# Reshaping a minibinder for an Rrf2 family regulator

The target is a bacterial Rrf2 family transcriptional regulator.

Target sequence: MTGEFAIAVHAIVYLNHKRSYLSSEELAKNICTNPARVRMVMSKLKRSGIILTREGAAGGYAVRENVSDLSLREVAEAVGAAFVGSAWRPGDSDMECLVASGMADVMDGLYAKMDGLCRGYLSGVYVRDVENAIFNTETNV

Starting binder: GPSEEERERLRAQAARLRRMRDEKSRVLDELIAENRRRGGEAGEENAREAQELKDEFASVADRMAEAFERRARQ

Here is the predicted structure of the unmutated complex.
């Protein structure tokens, strides 16, 4: 899971808990990251309709209504999170005939399946599940 | 045959593939455990699928690492 995904989940949960507009500085302090990273993540969440913005002195970021119903898969897609990246590939000289033509495609397929399993799991995990785990509001029954 | 520098590079790539195998195996182990903790038919099916993928990924990564090491020994 990418760092942007973790920032996004944290920001959504925190904004929903506060029920107010918060600045990138306020969010960065709570998330323990820098405001530039927060703005980058919030930009992606705004494009997906998860985050609302307001200008002015009392402005900042807030979540849309019913964000507790949002799945973590939807959050991952909004920030473009990939659980498998192309960084696995060796350098060009090492991709020659020993491993290159068939094995690279096989490895890409296996990474895609792994990413699919992660996304499939996240389709059943919701923002409310994270909220419940953090705030421990009920016994597990 | 490959130079000593090329042999070292090939061995390094084999080692890198094995580290990637181990890393992804740990991720899949966590996914397996989490799905089994969640339970139900869906949880058990997801855990089985993750186990199959873990085994296949390890096999492919091992074959690639061996290919690099074999070339380094030529």
């Amino acid at each position: 899971m990418t760092g942007e995904f973790a920032i996004a989940v944290h920001a959504i949960v925190y904004l929903n808990h506060k029920r107010s507009y918060l600045s990138s500085e306020e969010l960065a302090k709570n998330i323990c990251t820098n405001p530039a990273r927060v703005r980058m993540v919030m930009s992606k969440l705004k494009r997906s309709g998860i985050i609302l913005t307001r200008e002015g002195a009392a402005g900042g970021y807030a979540v849309r209504e019913n964000v507790s119903d949002l799945s973590l898969r939807e959050v991952a897609e909004a920030v473009g999170a990939a659980f498998v990246g192309s960084a696995w590939r060796p350098g060009d000289s090492d991709m020659e005939c020993l491993v290159a033509s068939g094995m690279a495609d096989v490895m890409d397929g296996l990474y895609a399946k792994m990413d699919g399993l992660c996304r499939g799991y996240l389709s059943g995990v919701y923002v409310r599940d994270v909220e419940n785990a953090i705030f421990n509001t009920e016994t597990n029954v | 045959g490959p130079s000593e520098e090329e042999r070292e590079r090939l061995r390094a790539q084999a080692a890198r593939l094995r580290r990637m195998r181990d890393e992804k195996s740990r991720v899949l182990d966590e996914l397996i455990a989490e799905n089994r903790r969640r339970g139900g038919e869906a949880g058990e099916e997801n855990a089985r699928e993750a186990q199959e993928l873990k085994d296949e990924f390890a096999s492919v990564a091992d074959r690639m690492a061996e290919a690099f090491e074999r070339r380094a020994r030529q």

Every structure and binding outcome here is a prediction, untested by experiment.

## The binder's first helix

Trial 1 makes the replacement Q13→M in the binder's first helix, and computed binding stays about level. Neither version has a reliable placement on the target, so there are no contacts to compare. The starting design remains the current lead.

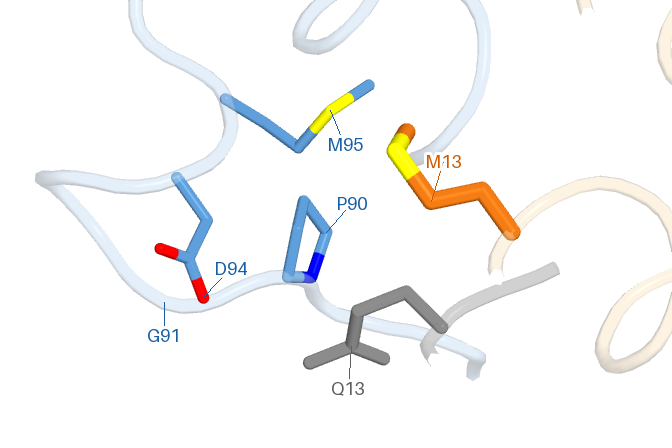
Q13→M, with the old side chain in gray, the new one in orange, and target P90, G91, D94 and M95 in blue. Each close-up shows one of several predicted models, with close polar atoms joined by dashes; a bond that most other predictions lack is treated as absent in the text.

Trial 2 tries L28→M, and computed binding goes up. The binder now settles into a defined position, with M28 against target M114. Methionine is longer and more flexible than leucine, which may help it fit this hydrophobic helix surface. M28 is carried forward.

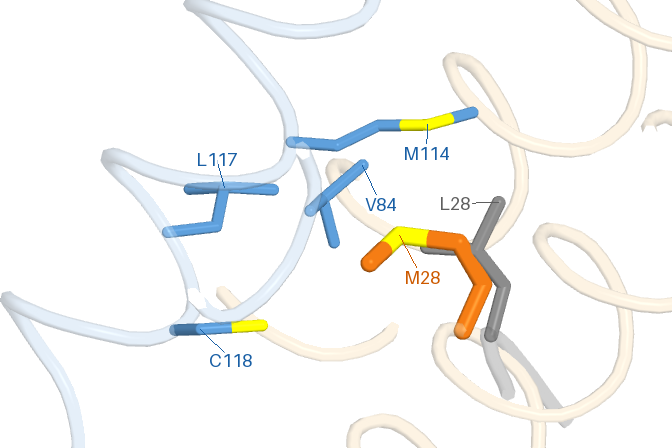
L28→M beside target V84, M114, L117 and C118.

## Along the target helix from K113 to Y121

Trial 3, F-for-V at 27 with two other changes, is V27→F + R38→L + L53→I, and it brings a predicted gain. Where valine only grazed target V84 and C118, the larger F27 ring rests against both. L38 keeps arginine's contact with target Y121 and adds G124, while I53, on the binder's second helix, meets target K113, M114 and L117 as leucine did.

Elsewhere, contacts form with target D94, L98 and L110, while binder L17, M20 and K24 each lose a partner. Fuller hydrophobic coverage is a plausible explanation, though no single replacement can take the credit. All three join the current lead.

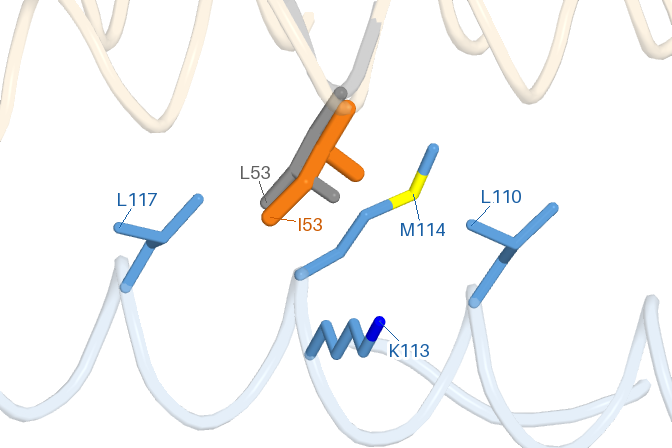
L53→I among target L110, K113, M114 and L117.

In trial 4, L31→W sends computed binding far down. Leucine nestles against target L117, C118 and Y121, whereas the tryptophan variant has no dependable bound arrangement. The double ring is probably too bulky for this space, so L31 stays.

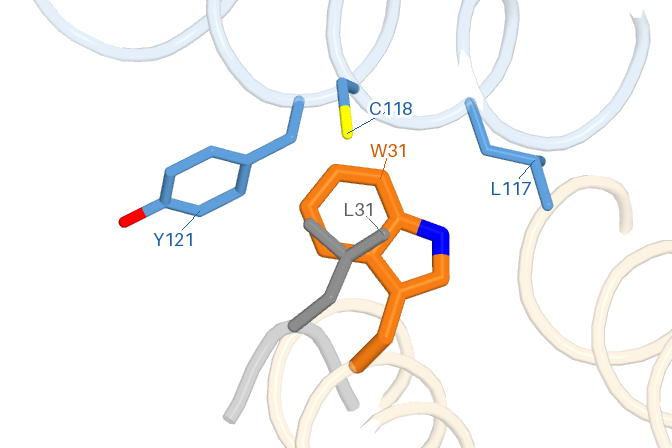
L31→W with target L117, C118 and Y121.

Trial 5 combines E49→D + I53→R + F68→M, for a large predicted loss. In the current lead, E49 leans on target L117, I53 on target K113, M114 and L117, and F68 on target D94 and L98. The variant cannot be placed reliably. Arginine is a reasonable suspect, since it would bring positive charge beside a lysine and two hydrophobic residues, but the other replacements may contribute.

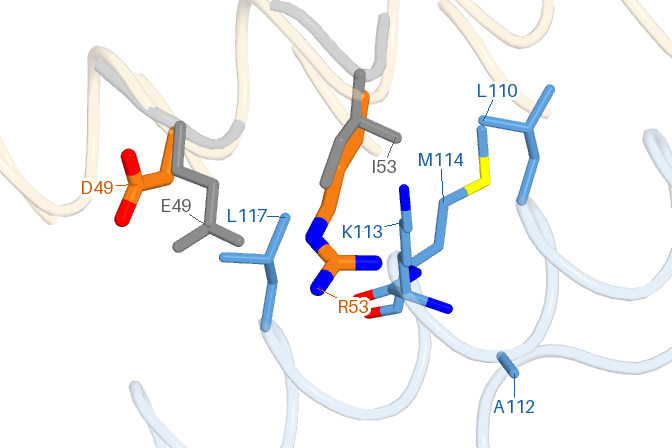
I53→R + E49→D laid onto the earlier design's pose, with target L110, K113, M114 and L117.

Trial 6, M28→I + F68→E, underperforms in silico. I28 retains target M114 and adds L117, but E68 gives up the ring's contacts with target D94 and L98 and only brushes M103. Binder Q13 also loses its hydrogen bonds to target W88 and D94. Glutamate may be repelled by the acidic D94, although the pair leaves the cause open. Despite a new salt bridge from binder E56 to target K113, neither replacement is kept.

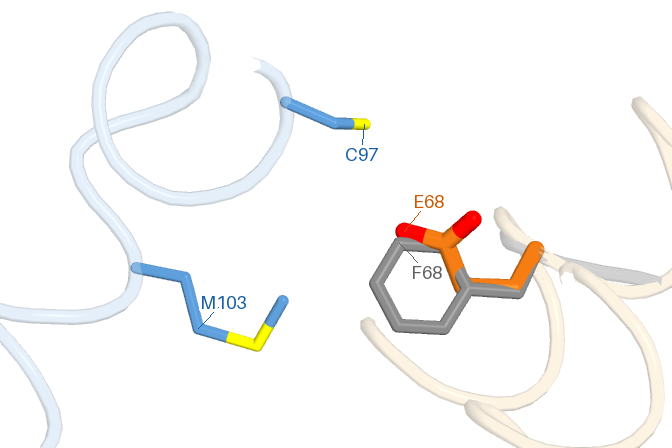
F68→E near target C97 and M103, with the old binder laid onto the new pose.

## Target V84, W88 and the neighboring helices

With Q13→F + F27→G in trial 7, computed binding goes down sharply. Phenylalanine cannot supply glutamine's side-chain hydrogen bonds to target W88 and D94. Glycine removes the ring that covered target V84 and C118, and it tends to destabilize helices. Either change could explain why no credible complex emerges.

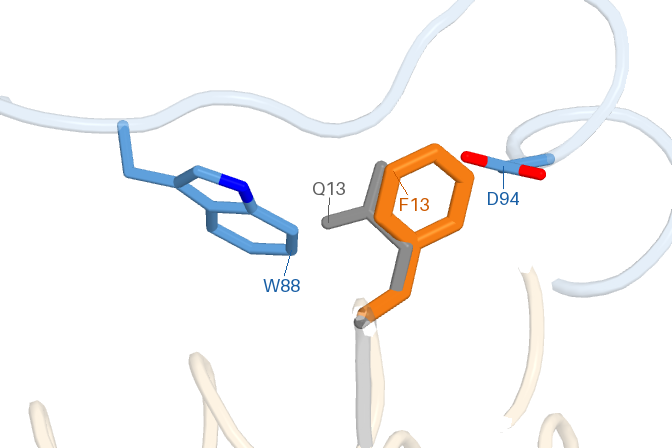
Q13→F laid onto the earlier design's pose, beside target W88 and D94.

Trial 8 pairs F27→V + E34→I and suffers a large predicted loss. It shrinks the side chain facing target V84 and C118 and removes the glutamate that hydrogen-bonds to target Y121, leaving the binder's position uncertain. Valine at 27 was compatible with a defined complex in trial 2, which suggests that losing E34 matters, though the surrounding sequence has since changed.

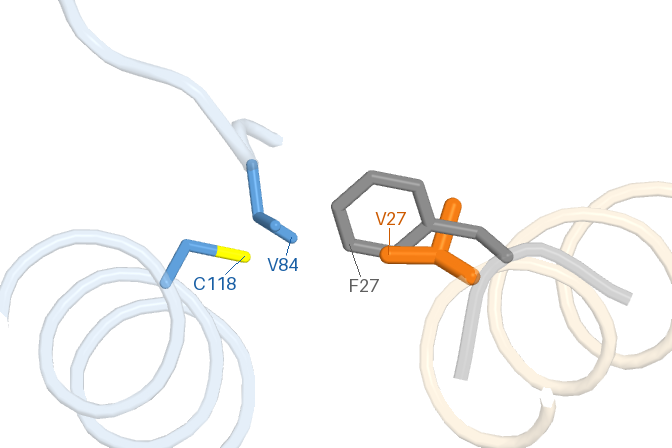
F27→V facing target V84 and C118.

Trial 9, K24→Y + V60→Y, underperforms badly in silico. In the current lead, K24 lies against target Y111, and V60 fits against target V106, M107 and L110. The variant has no trustworthy placement, perhaps because large rings crowd surfaces that suit a slender lysine and a compact valine.

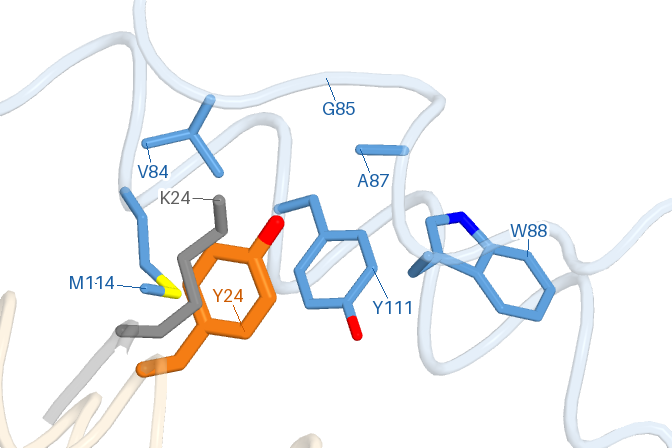
K24→Y with target V84, W88, Y111 and M114.

## Both ends of the interface and its middle

Trial 10 introduces E34→W + L38→W + F68→W, and computed binding goes far down. Binder E34 and L38 normally meet target Y121 at one end of the interface, while F68 meets target D94 and L98 at the other. With the tryptophans, no convincing arrangement is found. Excess bulk or the removal of glutamate's hydrogen bond could be responsible.

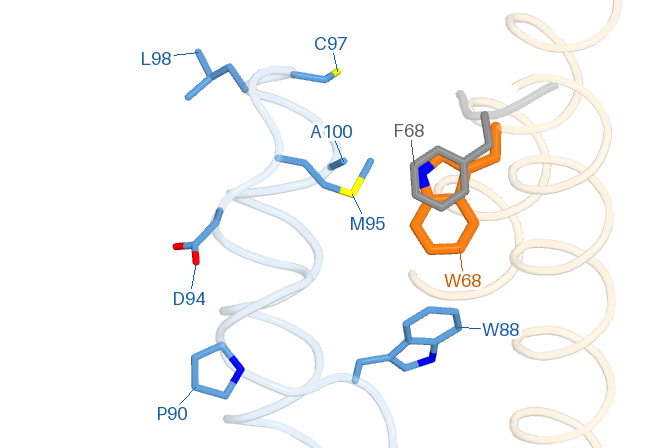
F68→W near target W88, P90, D94 and L98.

A large predicted loss follows R16→K + A50→L + A67→I in trial 11. Binder R16 rests on target W88, while A50 and A67 just skim target L117 and L98, respectively. Such light contact need not mean there is room for a larger side chain. With no reliable model of the variant complex, however, crowding cannot be separated from the loss of arginine.

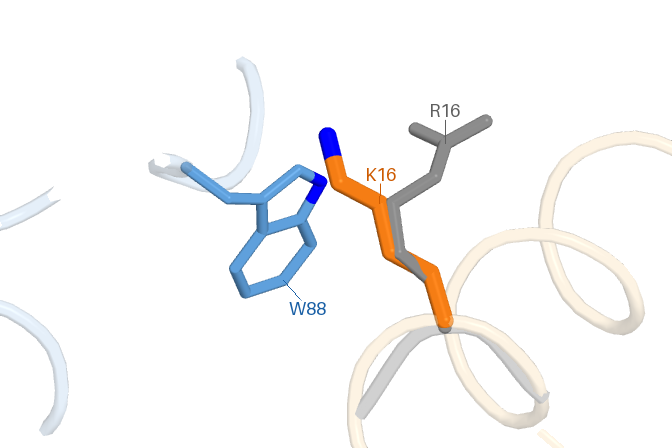
R16→K laid onto the earlier design's pose, next to target W88.

In trial 12, M28→F + I53→A + F68→H underperforms by a wide margin in silico. A rigid ring replaces the methionine on target M114, alanine removes most of the side chain spanning target K113, M114 and L117, and a more polar ring takes the position by target D94 and L98. Any of these might cost the binder its defined placement. The current lead is still the design from trial 3.

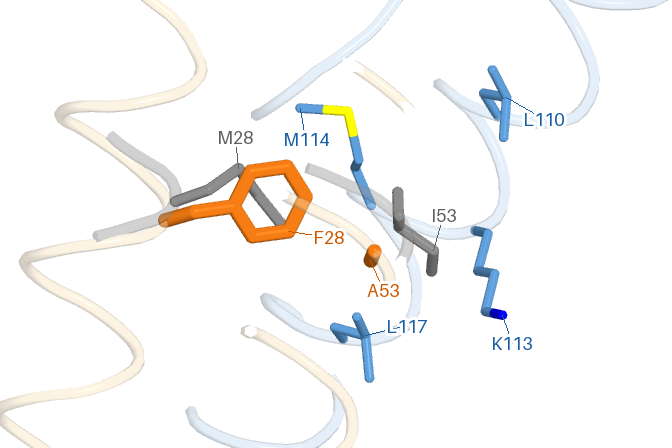
I53→A + M28→F with target L110, K113, M114 and L117.

## The target's W88 loop, M103 patch and Y121 edge

Trial 13 makes L17→I + G43→Q, and computed binding goes up. I17 touches target W88 more lightly than leucine did, and Q43 just reaches target G124, where glycine had no consistent partner. These direct contacts do little to explain the gain.

Nearby, binder R16 trades its contact against target W88 for hydrogen bonds to the backbone of W88 and R89, and binder I53 adds target L110. Glutamine also favors a helix more than glycine does, so it may steady the binder's second helix. Both replacements are carried forward.

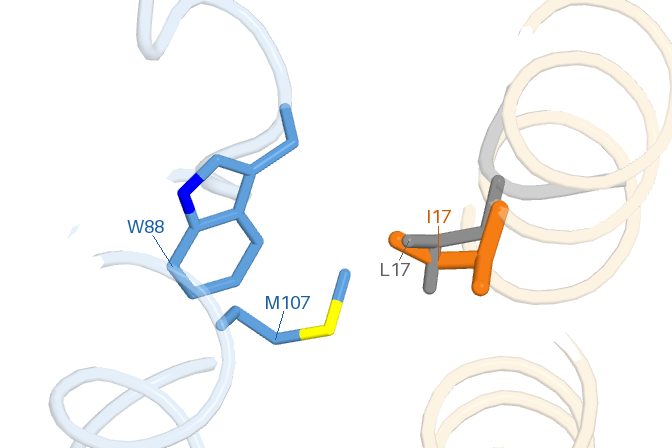
L17→I beside target W88 and M107.

Trial 14, L31→K + M64→L, produces a large predicted loss. Lysine would put a charge where leucine meets target L117, C118 and Y121, and leucine shortens the side chain that reaches target W88, M103 and M107. Burying a charge seems the likelier problem, but the variant yields no dependable structure in which to check this. Both replacements are dropped.

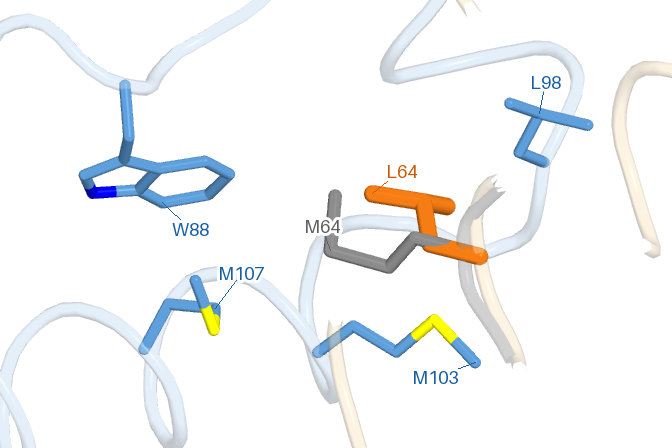
M64→L laid onto the earlier design's pose, among target W88, L98, M103 and M107.

In trial 15, Q13→M + N35→S outperforms the current lead in silico. Glutamine touched target P90 and hydrogen-bonded to D94, whereas M13 lies across W88, P90 and D94. The smaller S35 largely withdraws from target Y121, while binder L38 gains contact with target G124 and binder Q43 bonds to the backbone of target G120. Binder R16 gives up its backbone bonds and rests on target W88 again.

Both replacements are kept. Q13→M made no clear difference in trial 1, so it may help only once the binder is well seated, or the gain may come from S35.

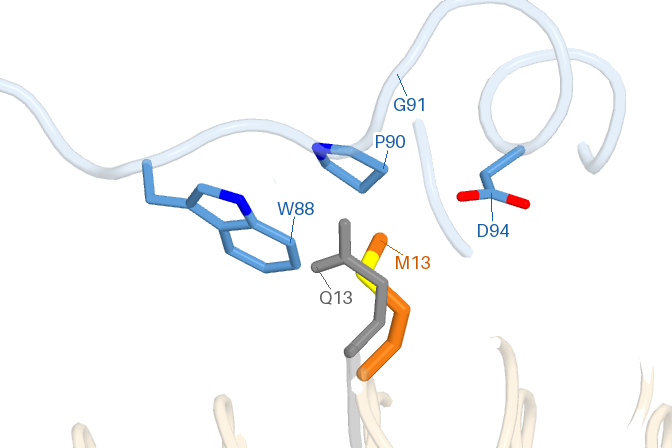
Q13→M with target W88, P90, G91 and D94.

Trial 16 tests L31→M + R63→K + M64→Q, and computed binding goes down. M31 keeps leucine's partners, target L117, C118 and Y121, and K63 loses only a faint contact with target M103. Q64 holds target M103 but exchanges M107 for L98, while binder M13 leaves target W88 and P90. A polar amide may suit this methionine-rich patch poorly, though its effect is not isolated. Even with a new salt bridge from binder R16 to target D92, the variant is set aside.

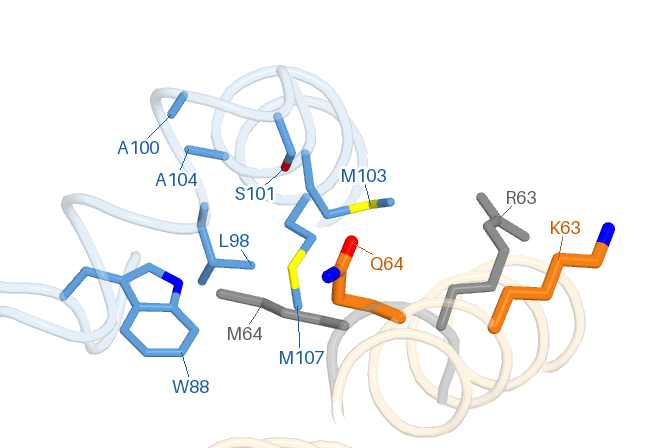
M64→Q + R63→K near target W88, L98, M103 and M107.

## The whole interface

The best design comes from trial 15 and shows a large predicted gain over the start. It carries Q13→M + L17→I + V27→F + L28→M + N35→S + R38→L + G43→Q + L53→I.

Final binder: GPSEEERERLRAMAARIRRMRDEKSRFMDELIAESRRLGGEAQEENAREAQEIKDEFASVADRMAEAFERRARQ

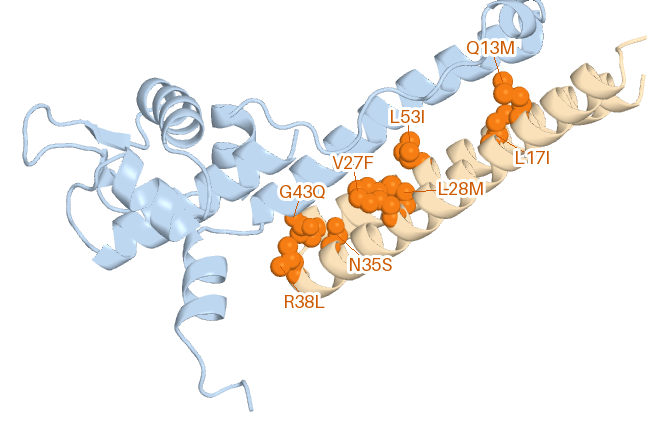
The final complex, with the target in pale blue, the binder in pale orange, and side chains that differ from the start as orange spheres.

The predictions favor two binder helices presenting a closely fitted hydrophobic face to the target stretch from M103 to Y121. On the first helix, this means an aromatic F27 against target V84 and C118, a flexible M28 against target M114, and a medium-sized L31 against target L117, C118 and Y121. On the second, binder I53, F57, V60 and M64 extend the nonpolar surface. Of the retained replacements, only M28 shows a predicted gain on its own.

At the edges, the favored chemistry is mixed. Binder M13 and R16 lay long side chains against target W88, and F68 rests against target D94. Around target Y121, binder L38 supplies nonpolar contact while E34 and Q43 supply hydrogen bonds.

The predictions argue most directly against tryptophan at binder position 31. Less certainly, because the replacements came in groups, they discourage charge at 31, 53 or 68, large rings at 24, 34, 38 or 60, very small residues at 27 or 53, and giving up the hydrogen-bonding glutamate at 34.